The target is an acyl carrier protein from Planctomycetota.

Target sequence: MASVLERVTEIVSEQLGVDKDKITPETSFVTDLGADSLDTVELVMELEEEFDINIPDDAAEKIQTVGQAVDFIEKGQGGE

Starting antibody Fv, numbered sequentially along each chain: VH: QITLKESGPTLVKPTQTLTLTCTVSGFSLTNHRVHWIRQPPGKALEWLGVIWGDGRTYYNAAFMSRLTITKDNSKNQVVLTMNNMDPVDTATYYCARSASLSRFLGYWGQGTLVTVSS VL: DIQMTQSPSSLSASVGDRVTITCKASQDIKYYLAWYQQKPGKAPKLLIYDASTRYTGVPDRFSGSGYGTDFTFTISSLQPEDIATYFCQQARKRPRTFGQGTKLEIK

Co-folded model of the target and the binder:
């Protein structure tokens, strides 16, 4: 079973057209990968689909790096 | 324990509107999407649509002109409304939720057969 | 829409046999594929998700493999309780689509 980090990395790579090898938890969508506002909206929608969760707008604004996305997803799933 | 249960009429006349209610337990509708799927007798499953925790919806284009999904988070209810029913809409209707950390449907209601007939 | 084509449409096998069912997607779906078991009058049960991951409580005789467009579902040693119809489903793109199923019988 792929980890949350691996699955988020795959989605980011596909949506933004970036090699998975260049993506780390510290990678910023905007500053490191050049995502614009439409890219980030679409990325959030794909994460919601992948993990069957809801990411409210105020949480989406705080998710700026891959690691922050992973942390939100793991925390939202109850973490057991 | 996570459960979903469909309720509503089992017989509907052509042109009438179908309303089905999915009552959920063991999880919050604010945190999880609920899907509607149907299965005509002897045929493949057809995905109808989904409602997110915040109320956004997405419908299969084949049904979107007739289909509305709504919910009441405090009542643990998701409602399917399908207008202008036809005998070809005869099917077992299911509501479902994904398995944890998955796109795929791990929790299904028992289903309710809806027959559309004069 | 992504079409999912299963083969065979029906299959008859003996208890203890190895059973293999295939599913082909009309477009690349990576690993976004699940296998369900459905018995008459019952809702589908999720067996395999993400192409190869067994769902909780599913016996280890059930397995899946594949990536892209070609997927395989295997029952390593068929048991009497495995009589059912088996469906694949993709969830890479909306609408989610299902295979037409493989009806498995014991001979």
């Amino acid at each position: 079973m792929a980890s949350v980090l691996e699955r988020v990395t795959e989605i980011v790579s596909e949506q933004l057209g970036v090699d998975k090898d260049k993506i780390t938890p510290e990678t910023s969508f905007v500053t490191d990968l050049g995502a614009d506002s439409l890219d980030t909206v679409e990325l959030v929608m794909e994460l919601e689909e992948e993990f069957d969760i809801n990411i409210p707008d105020d949480a989406a604004e705080k998710i700026q790096t891959v690691g922050q996305a992973v942390d939100f997803i793991e925390k939202g799933q109850g973490g057991e | 324990q996570i459960t979903l249960k469909e309720s509503g009429p089992t017989l509907v006349k052509p042109t009438q509107t179908l309303t089905l209610t999915c009552t959920v337990s063991g999880f919050s509708l604010t945190n999880h999407r609920v899907h509607w799927i149907r299965q005509p007798p002897g045929k493949a499953l057809e995905w109808l649509g989904v409602i997110w925790g915040d109320g956004r919806t997405y419908y299969n284009a084949a049904f979107m002109s007739r289909l509305t999904i709504t919910k009441d988070n405090s009542k643990n209810q998701v409602v399917l409304t399908m207008n202008n029913m036809d005998p070809v809409d005869t099917a077992t209707y299911y509501c479902a939720r994904s398995a944890s950390l998955s796109r795929f449907l791990g929790y299904w209601g028992q289903g309710t057969l809806v027959t559309v007939s004069s | 829409d992504i079409q999912m084509t299963q083969s065979p449409s029906s299959l008859s096998a003996s208890v203890g046999d190895r059973v293999t069912i295939t599913c082909k997607a009309s477009q690349d779906i990576k690993y976004y594929l699940a296998w369900y078991q459905q018995k008459p009058g019952k809702a589908p049960k999720l067996l395999i998700y993400d192409a190869s991951t067994r769902y909780t409580g599913v016996p280890d005789r059930f397995s899946g493999s594949g990536y892209g467009t070609d997927f395989t579902f295997t029952i390593s040693s068929l048991q009497p309780e495995d009589i059912a119809t088996y469906f694949c489903q993709q969830a890479r793109k909306r609408p989610r689509t299902f295979g037409q199923g493989t009806k498995l019988e014991i001979k």

All structures and binding outcomes here are computational predictions; none is measured.

The first variant combines heavy-chain S102R with light-chain Y31A. Ser102 lightly contacts target Arg7 and Glu50 through Asp52, while Tyr31 grazes Glu10 and Glu50. The calculation strongly disfavors the pair and yields no reliable binding mode. Arginine may be too large for the serine's site.

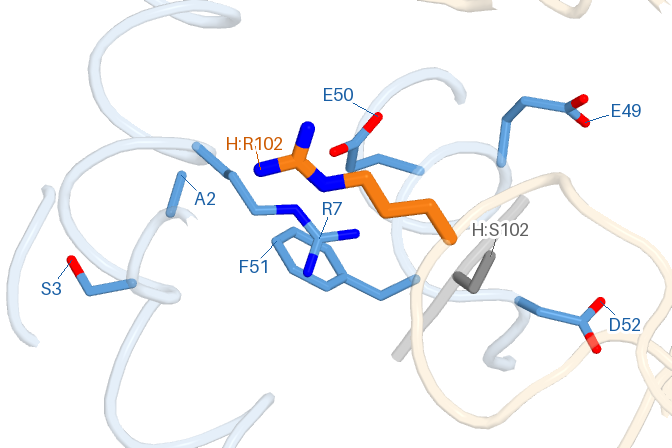
Heavy-chain S102R overlaid on the parent pose near target Arg7 and Glu50, with the old side chain gray, the new orange and target residues blue. These views use one predicted model apiece and draw its polar contacts as dashes; the discussion ignores those that don't recur across predictions.

Heavy-chain N31E/W52R and light-chain T53N replace residues that respectively brush target Asp52, rest against Glu48 and graze Met1. Performance in silico is essentially unchanged, so the parent sequence stays. Heavy-chain Arg52 gains a salt bridge to target Glu48 as heavy-chain Arg56 loses its own, possibly an even trade.

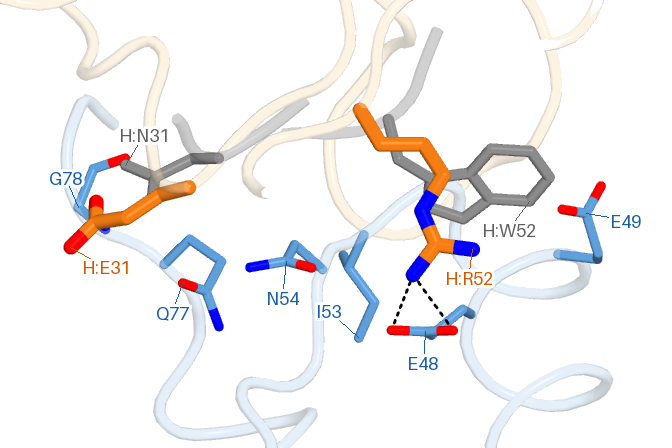
Heavy-chain N31E/W52R with target Glu48, Ile53 and Asn54.

Heavy-chain G53L/D54F accompanies light-chain Y31W. Gly53 and Asp54 adjoin target Asn54, with Asp54 also near the like-charged Glu48; Tyr31 grazes target Glu10 and Glu50. This variant underperforms badly in silico. No dependable complex emerges, and added bulk may outweigh any relief of repulsion.

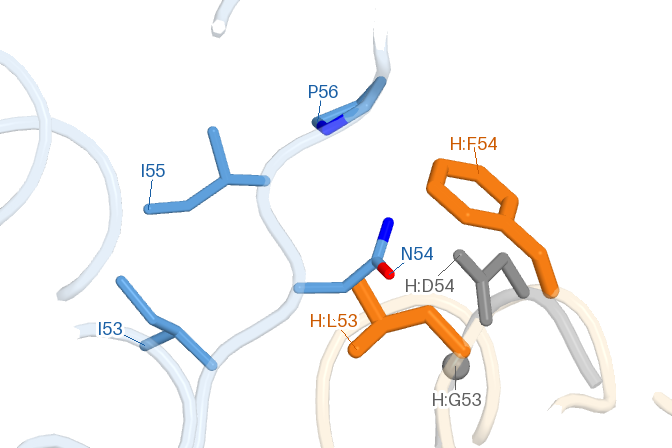
Heavy-chain G53L/D54F overlaid on the parent pose near target Asn54 and Pro56.

Heavy-chain G53D/R103K alters the glycine beside target Asn54 and a CDR-H3 arginine that salt-bridges target Glu46 and Glu50. It is heavily disfavored by the calculation, leaving the pose uncertain. Lysine keeps the charge but may not span both carboxylates, or position 53 may need glycine.

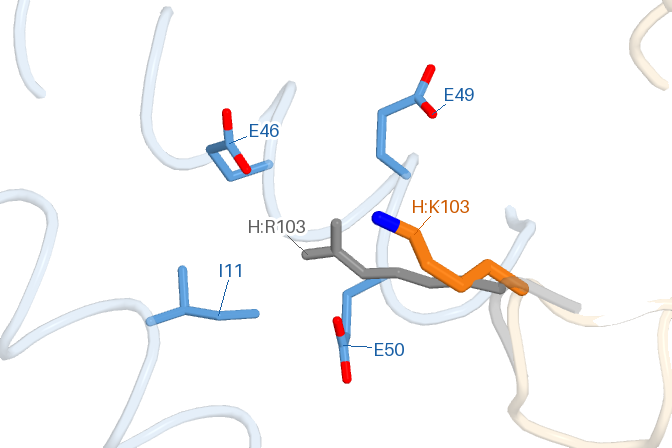
Heavy-chain R103K with target Glu46, Glu49 and Glu50.

In heavy-chain S98R with light-chain K93R, the original serine lies against target Asp52 and the lysine has no consistent partner. The combination greatly underperforms in silico and has no trustworthy pose. Crowding at position 98 could override arginine's complementary charge.

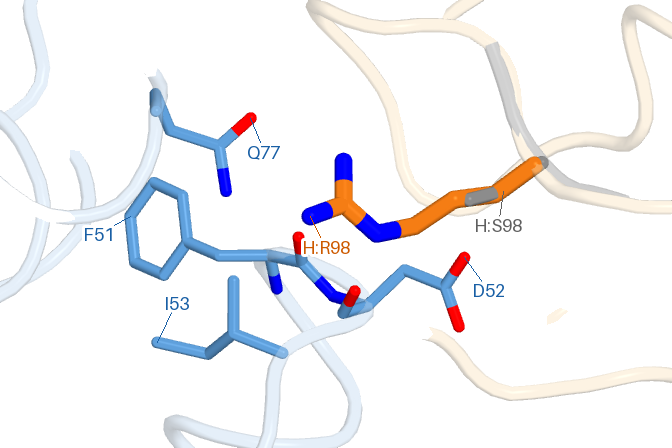
Heavy-chain S98R overlaid on the parent pose near target Phe51 and Asp52.

Heavy-chain D54H and light-chain K30Y/Y32R replace the aspartate near target Glu48, a lysine bridging Glu10 and Glu14, and a tyrosine skimming Ile11 and Glu50. The calculation disfavors them. The geometry is unresolved, but removing the lysine's salt bridges is a plausible cost.

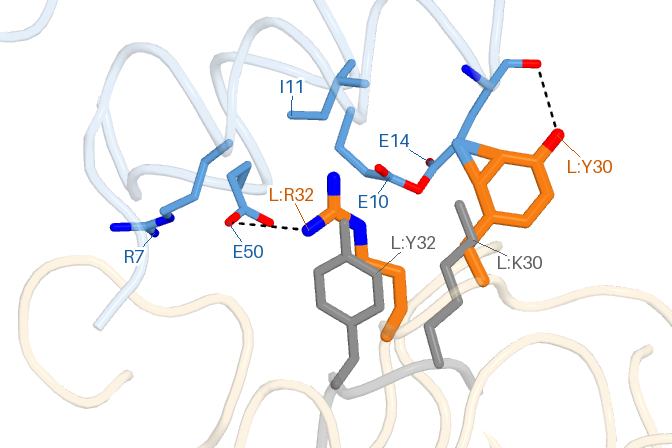
Light-chain K30Y/Y32R with target Glu10, Glu14 and Glu50.

Heavy-chain W52R is next paired with light-chain R94Y. Trp52 rests on target Glu48, and Arg94 forms a salt bridge with target Glu49. The variant outperforms in silico and becomes the parent sequence. Arg52 again takes over the Glu48 bridge from heavy-chain Arg56, Tyr94 lies against Glu49, and heavy-chain Leu101 gains contact with target Phe51. Because light-chain Arg96 already pairs with Glu49, tyrosine may suit this spot better than another cation, although neither change is tested alone.

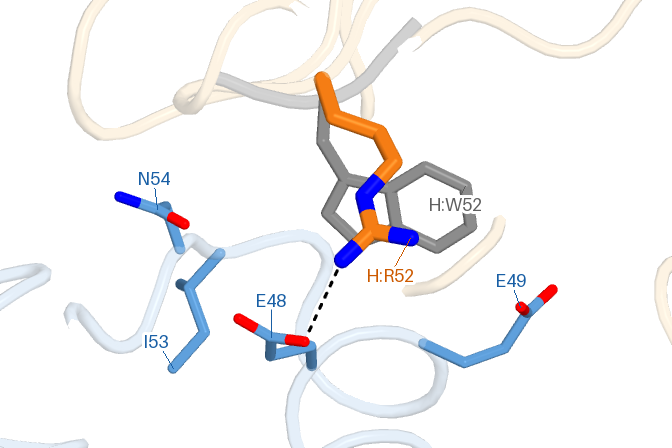
Heavy-chain W52R with target Glu48 and Glu49.

Heavy-chain H32R/L101M comes with light-chain Y49F. His32 hydrogen-bonds to target Glu80, Leu101 contacts target Phe51 and Gln77 while its backbone bonds to Arg7, and framework Tyr49 grazes target Met1. Favored by the calculation, all three changes are carried forward. Arg32 now salt-bridges Glu80, Met101 preserves the leucine's contacts, and Phe49 settles against Met1. Better charge pairing and nonpolar packing could both contribute.

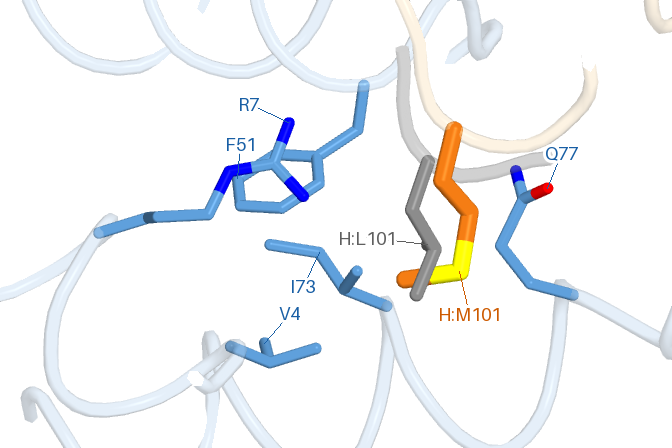
Heavy-chain L101M with target Arg7, Phe51 and Gln77.

Light-chain Y32G/D50S replaces a tyrosine that now hydrogen-bonds to and leans on target Glu50, plus an aspartate without a stable contact. It underperforms severely in silico, with no well-defined complex. Loss of the tyrosine's ring and hydroxyl is the likelier cause.

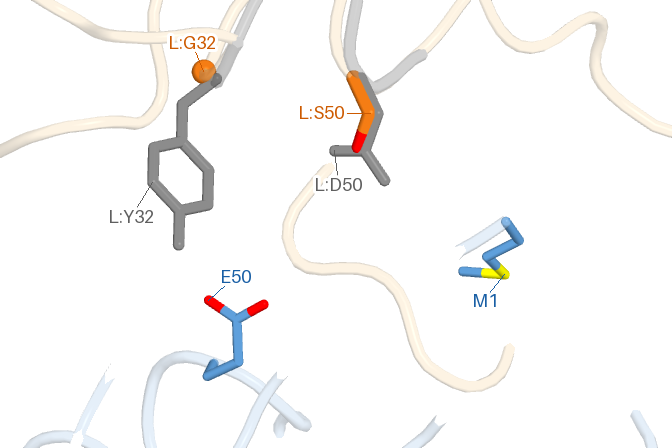
Light-chain Y32G/D50S overlaid on the parent pose near target Met1 and Glu50.

Heavy-chain R32N/R103Y and light-chain K30H all alter salt-bridging residues: Arg32 pairs with target Glu80, Arg103 with Glu46, Glu49 and Glu50, and Lys30 with Glu10 and Glu14. The calculation sharply disfavors this set and cannot place it reliably. Too much positive charge is probably withdrawn from an acidic site.

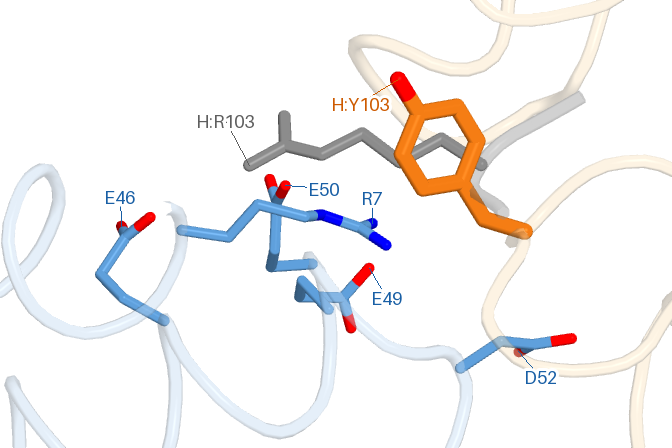
Heavy-chain R103Y with target Glu46, Glu49 and Glu50.

Heavy-chain R32Y and light-chain R96Y exchange arginines paired with target Glu80 and Glu49, respectively. The variant underperforms in silico. Heavy-chain Tyr32 meets target Ile53 and Gln77, whereas light-chain Tyr96 only brushes Asp52. Heavy-chain Arg52 shifts from target Glu48 to Glu49, and heavy-chain Met101 loses its packing against Phe51. The new contacts apparently do not repay these losses.

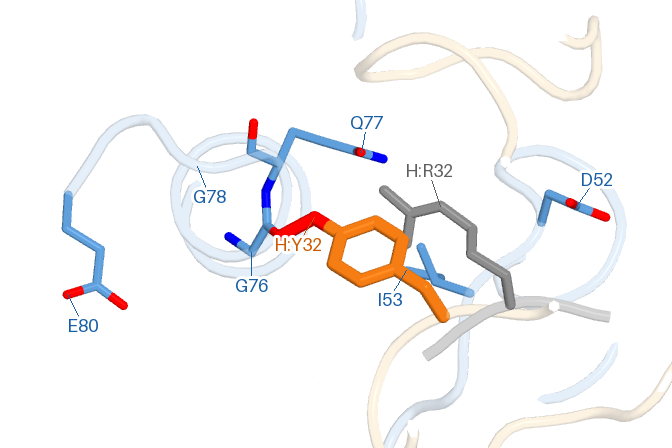
Heavy-chain R32Y with target Ile53, Gln77 and Glu80.

Heavy-chain R52Y with light-chain Y32V/R92S changes the partners of target Glu48, Glu50 and Glu14, respectively. It is disfavored by the calculation. Tyr52 hydrogen-bonds to target Glu49, but Val32 and Ser92 make no lasting contact, suggesting that they are too short to reach the glutamates.

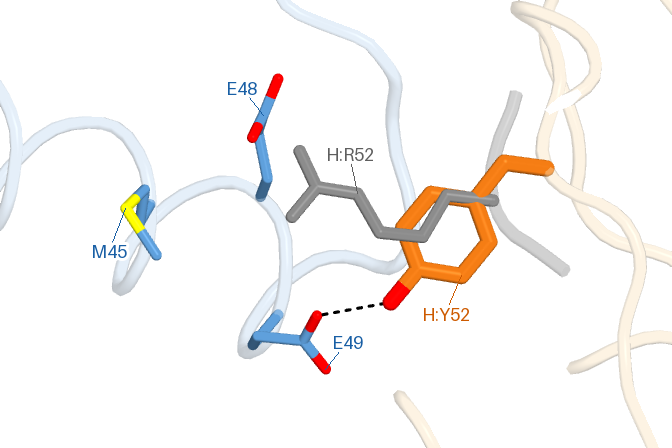
Heavy-chain R52Y with target Met45, Glu48 and Glu49.

Heavy-chain R97S/M101D joins light-chain D50L. Arg97 salt-bridges target Glu80, Met101 lies against target Phe51 and Gln77, and Asp50 has no regular partner. In silico, the variant underperforms by a wide margin and lacks a credible pose. A carboxylate beside Phe51 may be costly, as may the lost bridge.

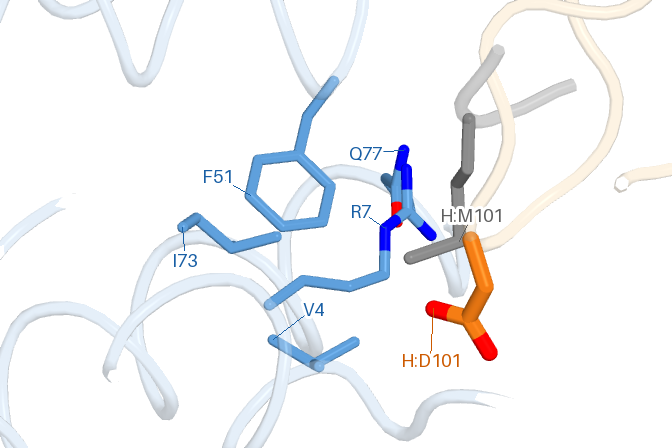
Heavy-chain M101D with target Val4, Phe51 and Ile73.

Heavy-chain N31E/T57L/S98N replaces an asparagine skimming target Asp52 through Asn54, a threonine with no persistent contact, and a serine now hydrogen-bonded to Asp52. The calculation favors this variant, making it the parent sequence. Asn98 stays against Asp52 without that bond, while Glu31 remains peripheral and Leu57 unengaged. Heavy-chain Arg33 gains a salt bridge to target Glu49 and a bond to the Glu48 backbone, and light-chain Tyr94 hydrogen-bonds to Glu49. The changed residues' own contacts do not explain the gain, which may be indirect.

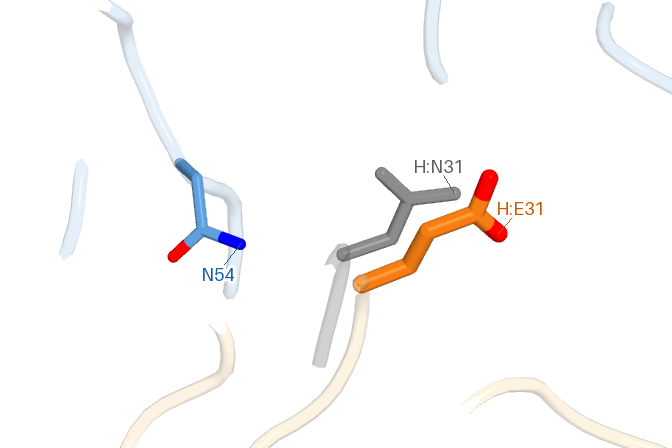
Heavy-chain N31E with target Asn54.

Heavy-chain M101I/S102Y/R103E alters the CDR-H3 stretch contacting target Phe51 and Gln77 and bridging Glu46 and Glu50. It is strongly disfavored by the calculation, with no settled binding mode. Repulsion between Glu103 and the target's glutamates is a likely factor, perhaps alongside crowding at position 102.

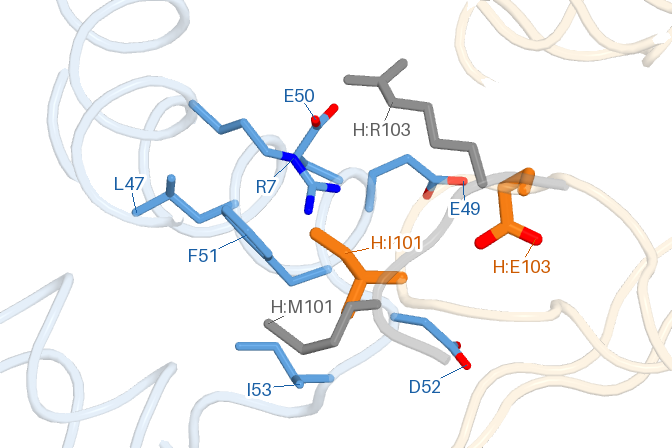
Heavy-chain M101I/R103E overlaid on the parent pose near target Glu49, Glu50 and Phe51.

Heavy-chain N98R/M101L replaces the asparagine against target Asp52 and the methionine against Phe51 and Gln77. The pair underperforms in silico. Arg98 bonds to the backbone of target Glu49 and Glu50, but Leu101 lacks the Phe51 contact and heavy-chain Thr30 loses its backbone bond to target Asn54. Since leucine reaches Phe51 in an earlier parent sequence, the arginine may be displacing the loop.

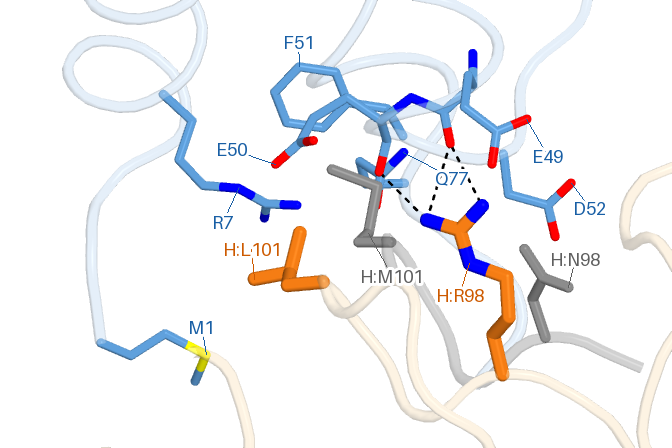
Heavy-chain N98R/M101L with target Glu49, Glu50, Phe51 and Asp52.

The best design carries heavy-chain N31E/H32R/W52R/T57L/S98N/L101M and light-chain Y49F/R94Y. It far outperforms the starting antibody in silico, and its interface is confidently predicted.

Final sequence: VH: QITLKESGPTLVKPTQTLTLTCTVSGFSLTERRVHWIRQPPGKALEWLGVIRGDGRLYYNAAFMSRLTITKDNSKNQVVLTMNNMDPVDTATYYCARNASMSRFLGYWGQGTLVTVSS VL: DIQMTQSPSSLSASVGDRVTITCKASQDIKYYLAWYQQKPGKAPKLLIFDASTRYTGVPDRFSGSGYGTDFTFTISSLQPEDIATYFCQQARKYPRTFGQGTKLEIK

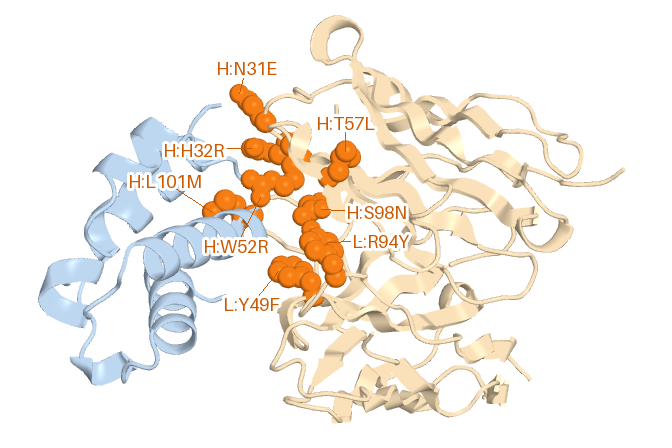
The final complex, with the target pale blue, the binder pale orange and side chains differing from the start as orange spheres.

Against this acidic surface, the predictions favor long, positively charged side chains at specific sites. Heavy-chain Arg33 pairs with target Glu49 and Asp52, heavy-chain Arg52 with Glu48, and heavy-chain Arg103 with Glu46 and Glu50. Light-chain Lys30 and Arg92 cover the target's Glu10 and Glu14 patch, and light-chain Arg96 meets Glu49. Neutral residues complete the modelled interface: light-chain Tyr32 and Tyr94 hydrogen-bond to target Glu50 and Glu49, nonpolar heavy-chain Met101 lies against Phe51, and compact heavy-chain Asn98 fits beside Asp52.

The predictions disfavor variants that strip away several salt bridges, shrink light-chain Tyr32, put acids at heavy-chain 101 or 103, enlarge heavy-chain Gly53 or Ser102, or place arginine at heavy-chain 98. Each preference is inferred from changes made in combination.